# Side-chain swaps in a minibinder against endoribonuclease YbeY

The target was endoribonuclease YbeY from a Syntrophomonadaceae bacterium.

Target sequence: MTLKTAIINQQTNYKWEKGDESLIRKAVNQVGKMCKMPPTTEVNVVILDANDIREFNYVYRGMDETTDVLSFAINERSDDEPEYENPEADNMLGDILICLERACSQAKEYGHSLQRELAFLTVHGMLHLLGFDHEDDNERALMRSLEEKAMEGLGLTR

Starting binder sequence: RRRRRRRRRRRRRKILEMLLKILIKALAKLEEEASELSTEEEIEEFEEERAYRLRAILKTFQRIEALA

Predicted starting complex, target first:
Amino acid sequence: MTLKTAIINQQTNYKWEKGDESLIRKAVNQVGKMCKMPPTTEVNVVILDANDIREFNYVYRGMDETTDVLSFAINERSDDEPEYENPEADNMLGDILICLERACSQAKEYGHSLQRELAFLTVHGMLHLLGFDHEDDNERALMRSLEEKAMEGLGLTR
Amino acid sequence: RRRRRRRRRRRRRKILEMLLKILIKALAKLEEEASELSTEEEIEEFEEERAYRLRAILKTFQRIEALA
């Protein structure tokens, strides 16, 4: 299963390679497979520097600070009941914005490869686009379980 | 109620406008770099990437229009 994914690098501070793009595409497809999404589903992944994602974070959440990932779902929370989704509805899922600088520093801090961190942030962003959240303990546990399963499917466990 | 919905719609529209600018700039940069391509493989990779970026631009523009 292959979703329609646009991957756009807009930062120049850190090296960006074709292998990084390929891994993000695999991570998107892994979540799409797990969640049984239609193959016509579309998603944008945009790689930003710290200043650009800070601006998005300010507009979106009112926080004038950098972050590692932001997700902008096309539909509001009421659209997270897929069983009744109109099959003729817009196939666009939304956007995932990733700060490459934060991914690099987090990978170093955690002792992981940058590729593992990019895959995790992509999986995390995809789950948010699908309406998963981590506001309470049950939601956090479910989201963590799905993240672990996706990373296992990618062969990127600890 | 109606004010919160209008304010949320404004934020989403602004986010999409910021994103659209980024996507358009990315397409322009890709096309600028294309002047040096010569192999069939390089051209095919360029056309595939261009298609992804054009699709993203189109969808983002449509999302902005839907919030009118």
């Amino acid at each position: 299963m292959t979703l329609k994914t646009a991957i756009i690098n807009q930062q120049t501070n850190y090296k960006w390679e074709k292998g990084d793009e390929s891994l993000i595409r695999k991570a998107v497809n892994q979540v799409g497979k797990m969640c049984k999404m239609p193959p016509t589903t579309e998603v944008n992944v945009v790689i930003l520097d710290a200043n650009d994602i800070r601006e998005f974070n300010y507009v979106y959440r009112g926080m004038d600070e950098t972050t590692d990932v932001l997700s902008f779902a096309i539909n509001e929370r009421s659209d997270d009941e897929p069983e009744y989704e109109n099959p003729e509805a817009d196939n666009m899922l939304g956007d995932i914005l990733i700060c490459l600088e934060r991914a690099c520093s987090q990978a170093k801090e955690y002792g992981h490869s940058l590729q593992r961190e990019l895959a995790f942030l992509t999986v995390h962003g995809m789950l948010h686009l699908l309406g998963f959240d981590h506001e309470d303990d049950n939601e956090r546990a479910l989201m963590r379980s799905l993240e672990e399963k996706a990373m296992e499917g990618l062969g990127l466990t600890r | 109620r109606r004010r919160r919905r209008r304010r949320r719609r404004r934020r989403r529209r602004k986010i999409l406008e910021m994103l659209l600018k980024i996507l358009i700039k990315a397409l322009a940069k890709l096309e600028e770099e294309a002047s040096e391509l010569s192999t069939e493989e390089e051209i095919e990779e360029f056309e595939e990437e261009r298609a992804y970026r054009l699709r993203a631009i189109l969808k983002t523009f449509q999302r902005i229009e839907a919030l009118a």

All structures and binding effects described here came from computation rather than measurement.

## Charged contacts and the middle of helix 1

The first design carried K59R in helix 2, where the binder's lysine had rested against target Glu42 and Met92 and paired with Asp90. It was a better predicted binder and became the reference. Arg59 kept the packing but bridged to Glu42, perhaps a better partner for its broad guanidinium group.

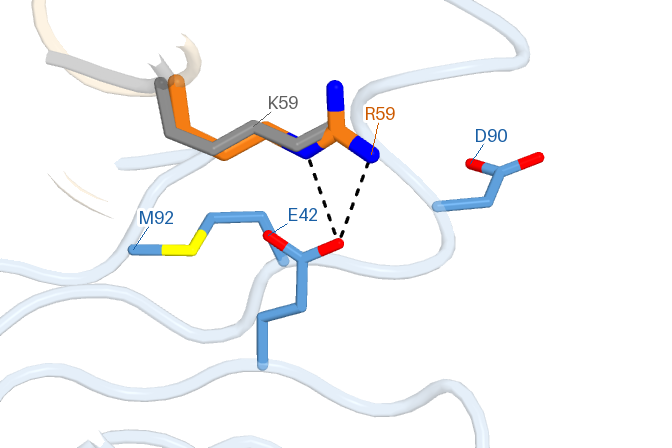
K59R, with the old side chain in gray, the new one in orange, and target Glu42, Asp90 and Met92 in blue. Each close-up shows one of several predicted models, with close polar atoms joined by dashes; the text counts only contacts that most of the models share.

R12M/E45Q replaced two binder residues that formed salt bridges, Arg12 with target Glu81 and Glu45 with target Lys18. The predicted effect was neutral, and the reference stood. Both bridges disappeared, but Met12 settled against target Phe72, which may have compensated.

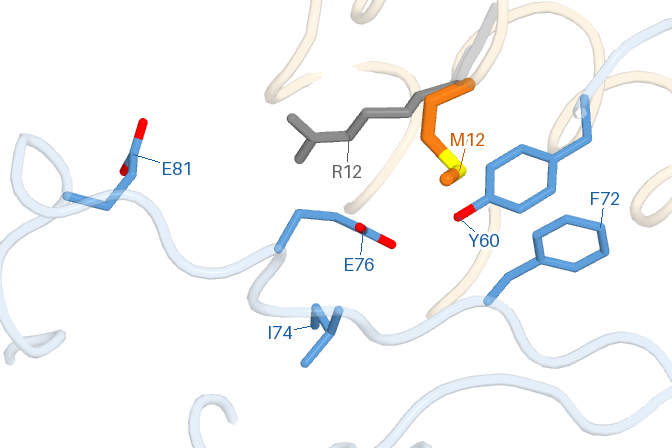
R12M beside target Phe72, Ile74 and Glu81.

L19Q/Y52T altered a leucine touching target Phe56, Asp95 and Leu97, and a tyrosine lying across target Lys4, Thr5, Ala6 and Arg25. This was a far poorer predicted binder. Gln19 hydrogen-bonded to Asp95, Thr52 only grazed Ala6, and the binder shifted. Lost packing at either position could have been responsible.

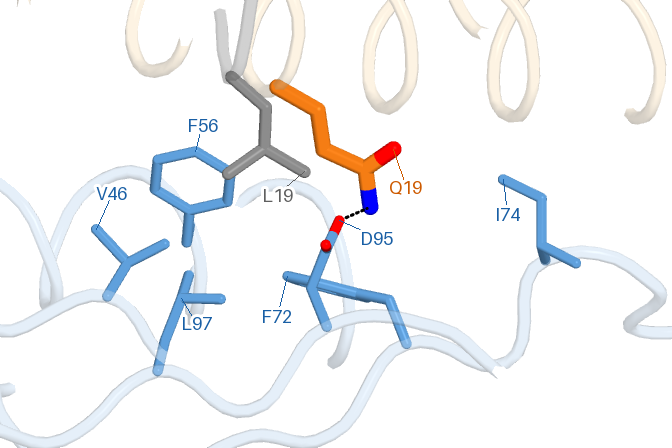
L19Q among target Phe56, Asp95 and Leu97.

In R8K/R63M, the first arginine had engaged target Ser78, Asp80 and Glu81, while the second had touched target Ile74 and bridged to Asp95. The predicted effect was strongly negative. Lys8 found no lasting partner and Met63 retained only Ile74, suggesting that one or both sets of charge pairs mattered.

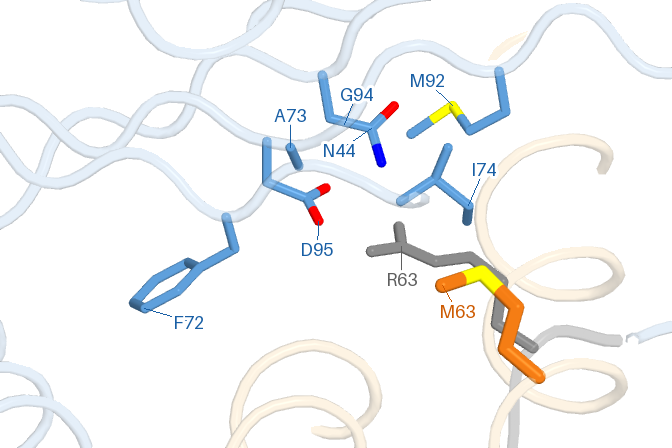
R63M near target Ile74 and Asp95.

R1M/K14L changed binder residues that lay against target Asp80 and Val59, respectively. Predicted binding was essentially unchanged, and neither swap was kept. Met1 scarcely reached Asp80, while Leu14 still met Val59, a contact that apparently needed no charge.

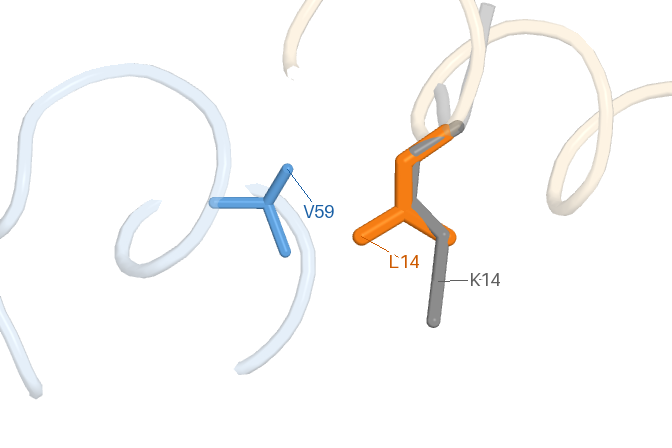
K14L beside target Val59.

A56S/R59K changed an alanine that brushed target Ala6 and Asn44, together with the arginine contacting target Glu42 and Met92. A much poorer predicted binder resulted. Ser56 remained marginal, and Lys59 made no salt bridge. Undoing the earlier gain probably contributed, although a cost from serine could not be excluded.

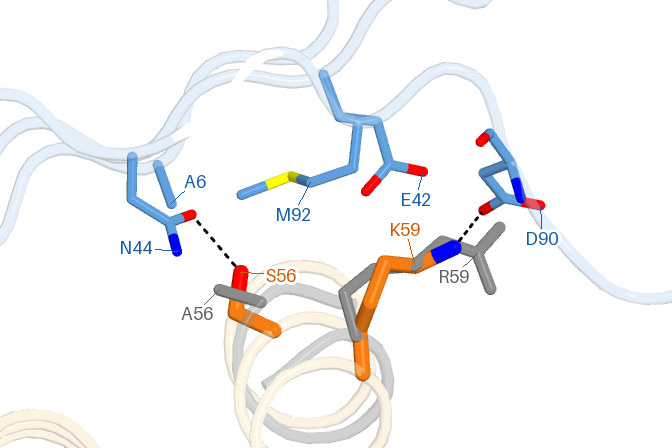
A56S/R59K with target Ala6, Glu42, Asn44 and Met92.

R1Q/I22F replaced the arginine beside target Asp80 and an isoleucine touching target Gln10 and Phe56. Its predicted effect was sharply negative. Gln1 disengaged, and Phe22 met target Leu48, Asp52 and Phe56, while binder Ala26 moved from target Ile8 to Gln10. The bulky ring may have displaced the helix, though the swaps were not separated.

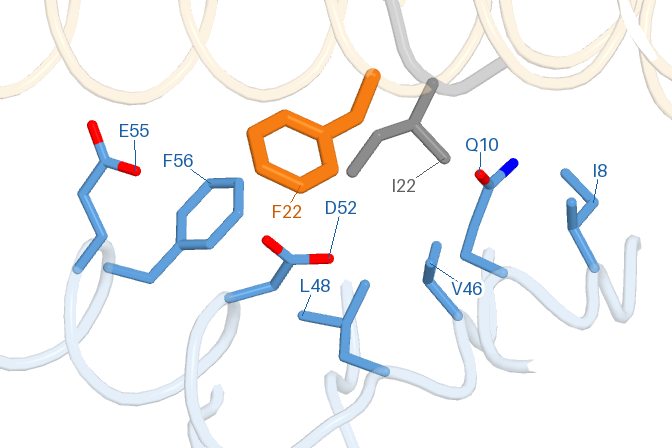
I22F among target Gln10, Leu48, Asp52 and Phe56.

## The surface around target Asp95

R63Y alone replaced the binder arginine that touched target Ile74 and paired with Asp95. The design was a far poorer predicted binder. Tyr63 spread across target Ile74, Tyr84, Ala89 and Met92, but wider packing apparently could not substitute for the salt bridge.

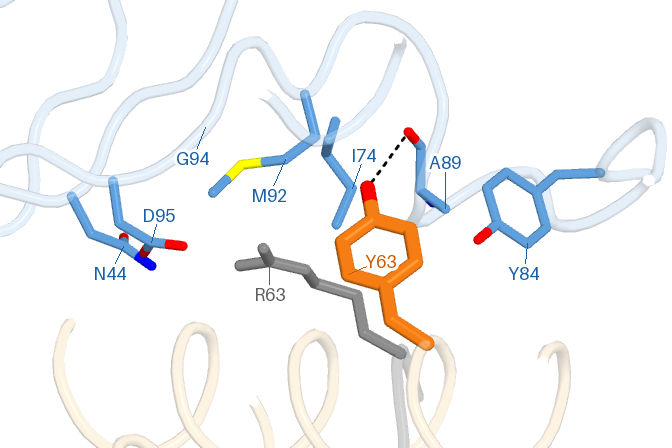
R63Y with target Ile74, Tyr84, Met92 and Asp95.

L19D put an acid in place of the leucine contacting target Phe56, Asp95 and Leu97. The predicted effect was large and negative. Binder Asp19 lost that packing and sat near Asp95, and the binder changed position. Charge repulsion probably compounded the loss of hydrophobic surface.

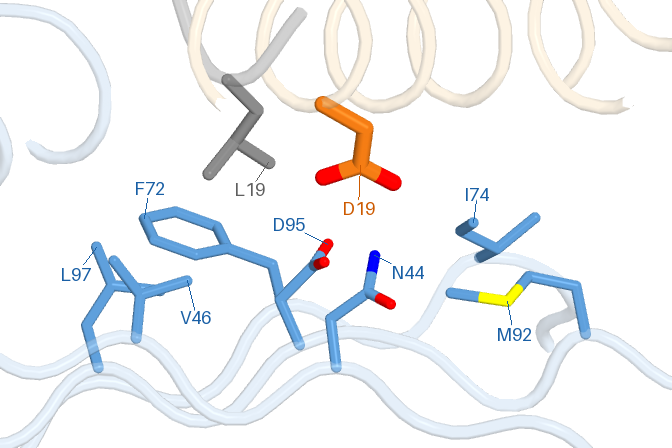
L19D near target Asp95 and Leu97.

R63Q exchanged the arginine at target Ile74 and Asp95 for a neutral amide. This too was a much poorer predicted binder. Gln63 held only Ile74. Methionine, tyrosine and glutamine had all preserved that contact without the bridge, pointing to positive charge as the important feature.

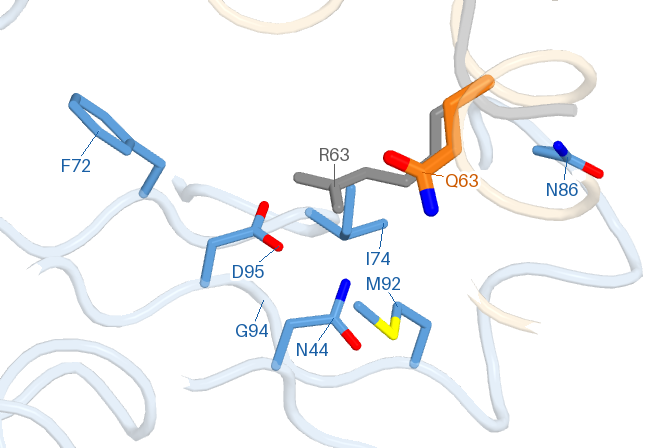
R63Q beside target Ile74 and Asp95.

## The target's first strand and aromatic patch

R12M/Y52E replaced the arginine paired with target Glu81 and the tyrosine covering target Lys4, Thr5, Ala6 and Arg25. The predicted effect was positive, and both swaps joined Arg59 in the reference. Met12 met target Phe72, while Glu52 kept Ala6 and bridged to Arg25, despite lying near target Glu21. Because R12M had appeared in a neutral design, the new bridge seemed the likelier cause, although it was never tested alone.

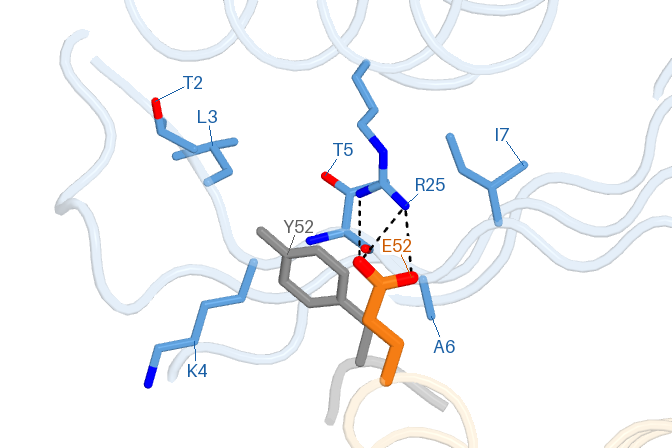
Y52E with target Lys4, Thr5, Ala6 and Arg25.

I15K introduced a charge where the binder's isoleucine had nestled among target Phe56, Val59, Tyr60 and Phe72. It gave a far poorer predicted binder. Lys15 retained only Tyr60 and Phe72, and a flexible, charged chain was presumably ill suited to this hydrophobic patch.

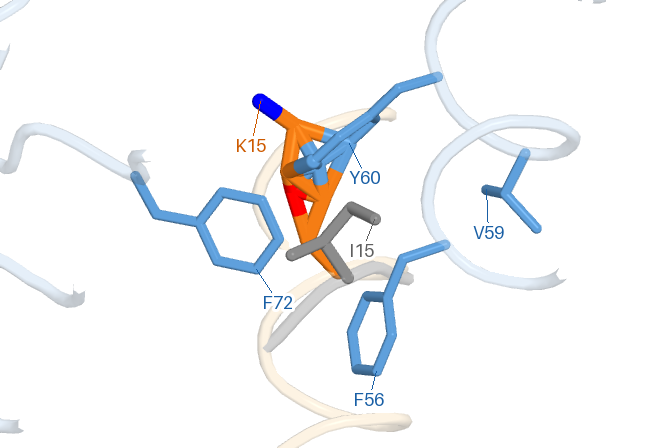
I15K among target Phe56, Val59, Tyr60 and Phe72.

L19S/L67M changed two leucines, the first touching target Phe56 and Asp95 and the second lacking a stable partner. The predicted effect was heavily negative. Ser19 hardly reached Phe56, and Met67 remained unengaged. As with glutamine and aspartate, a polar residue at position 19 seemed unable to replace leucine's packing.

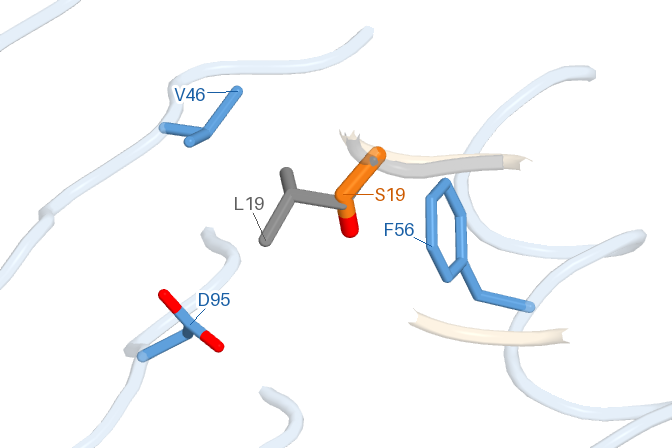
L19S near target Val46, Phe56 and Asp95.

L23M/R53Y altered one residue on each binder helix, both resting on target Ile8. A better predicted binder emerged and became the reference. Both new residues kept Ile8, while Met23 added target Asn44 and Tyr53 hydrogen-bonded to the backbone of target Asn9. The backbone of binder Ala26 also bonded to target Gln10. Together, the swaps probably improved the fit along this strand.

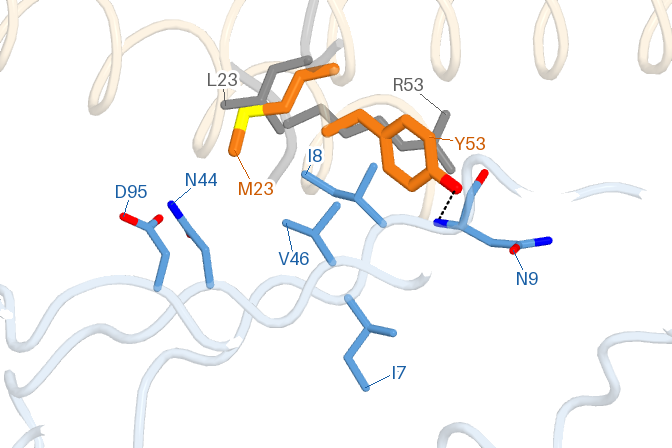
L23M/R53Y with target Ile8, Asn9 and Asn44.

## Positions along both binder helices

I22V shortened a side chain touching target Gln10, Leu48, Asp52 and Phe56. The predicted effect was negligible, so the reference kept isoleucine. Val22 held only Gln10 and Phe56, implying that the other contacts added little.

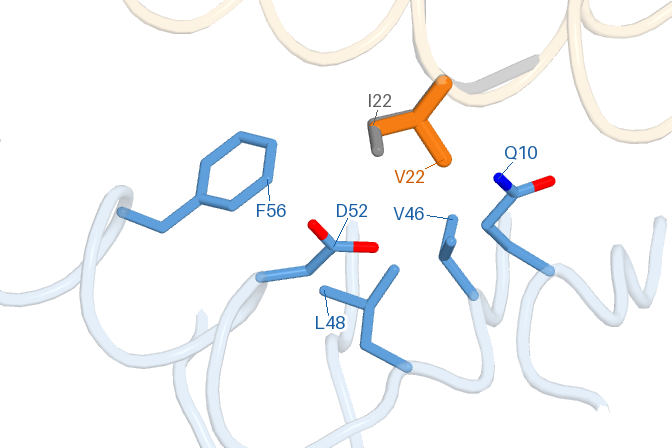
I22V among target Gln10, Leu48, Asp52 and Phe56.

M18R/R59E replaced a methionine lying on target Glu55, Phe56 and Val59, and an arginine that by then bridged target Glu42 and Glu88 and touched Met92. The design was a poorer predicted binder. Arg18 gained a bridge to Glu55 but lost Val59, while Glu59 faced the like charge of Glu42. The charge reversal was a plausible cause, though either swap could have contributed.

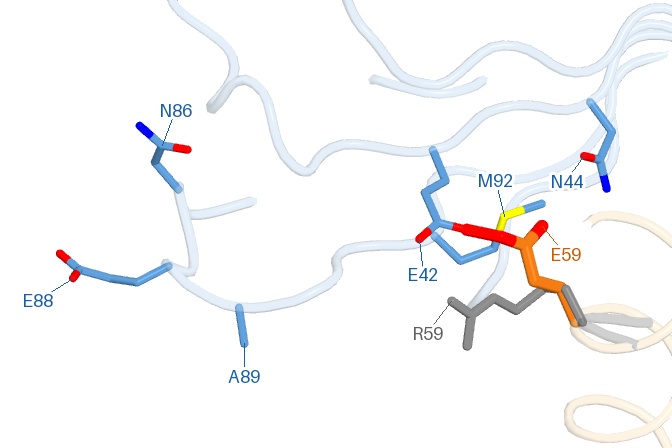
R59E near target Glu42, Glu88 and Met92.

R11K/K14R exchanged basic residues on helix 1, where Arg11 had touched target Val59 and Tyr60, and Lys14 only Val59. Neither a better nor a poorer predicted binder resulted, and the reference stayed. Lys11 lay against Tyr60 and bonded to its backbone, and Arg14 kept Val59, so either long side chain appeared adequate.

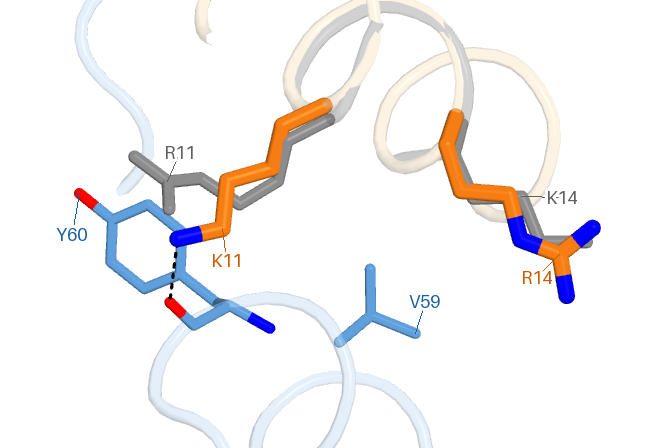
R11K/K14R beside target Val59 and Tyr60.

M23L/E52Y restored two starting residues. The methionine had contacted target Ile8 and Asn44, and the glutamate had engaged target Ala6, Arg25 and the Ile7 backbone. The predicted effect was strongly negative. Leu23 touched only Ile8, and Tyr52 lay on target Thr5 and Ala6 without the salt bridge or hydrogen bond. Those losses probably explained the decline, in unknown shares.

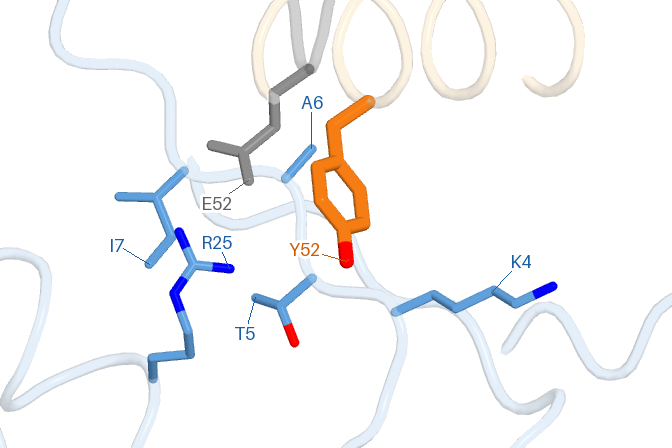
E52Y with target Thr5, Ala6, Ile7 and Arg25.

I22V/E40R changed the isoleucine at target Gln10, Leu48, Asp52 and Phe56, along with a glutamate that had no persistent target contact. Predicted binding stayed level, and the swaps were dropped. Val22 again kept Gln10 and Phe56, while Arg40 remained free, which probably made its charge unimportant.

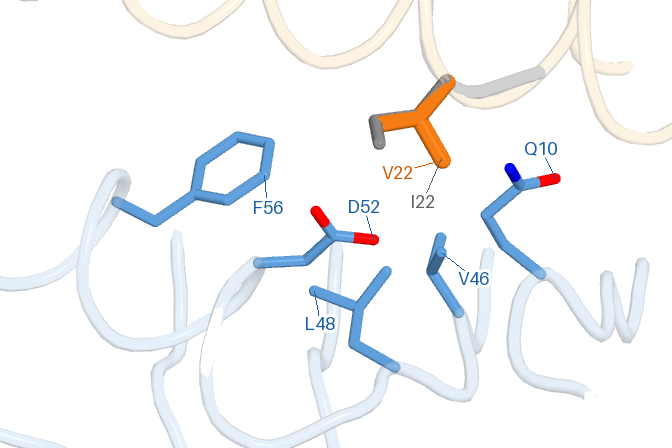
I22V beside target Gln10, Leu48 and Phe56.

## The interface as a whole

The best design combined R12M/L23M/Y52E/R53Y/K59R. It was a far better predicted binder than the starting sequence, and its interface was modelled with confidence.

Final binder sequence: RRRRRRRRRRRMRKILEMLLKIMIKALAKLEEEASELSTEEEIEEFEEERAEYLRAILRTFQRIEALA

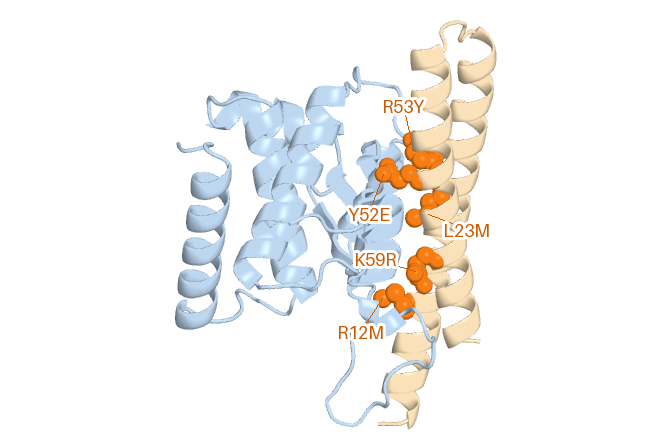
The final complex, with the target in pale blue, the binder in pale orange and the side chains that differ from the start as orange spheres.

On binder helix 1, the predictions favored a hydrophobic face, with Ile15 on the target's aromatic patch and Leu19 against target Phe56 and Leu97. Position 22 accepted isoleucine or valine. Met23, paired with Tyr53 from helix 2, suited the strand around target Ile8, whereas positions 11, 14 and 40 tolerated the swaps tried.

On helix 2, the predictions favored complementary charges: Arg63 for target Asp95, Arg59 for target Glu42 and Glu88, and probably Glu52 for target Arg25. They argued against polar or charged residues at binder positions 15 and 19 and neutral ones at 63. Less certainly, since these swaps came with others, they also disfavored a bulky ring at 22 and an acid at 59.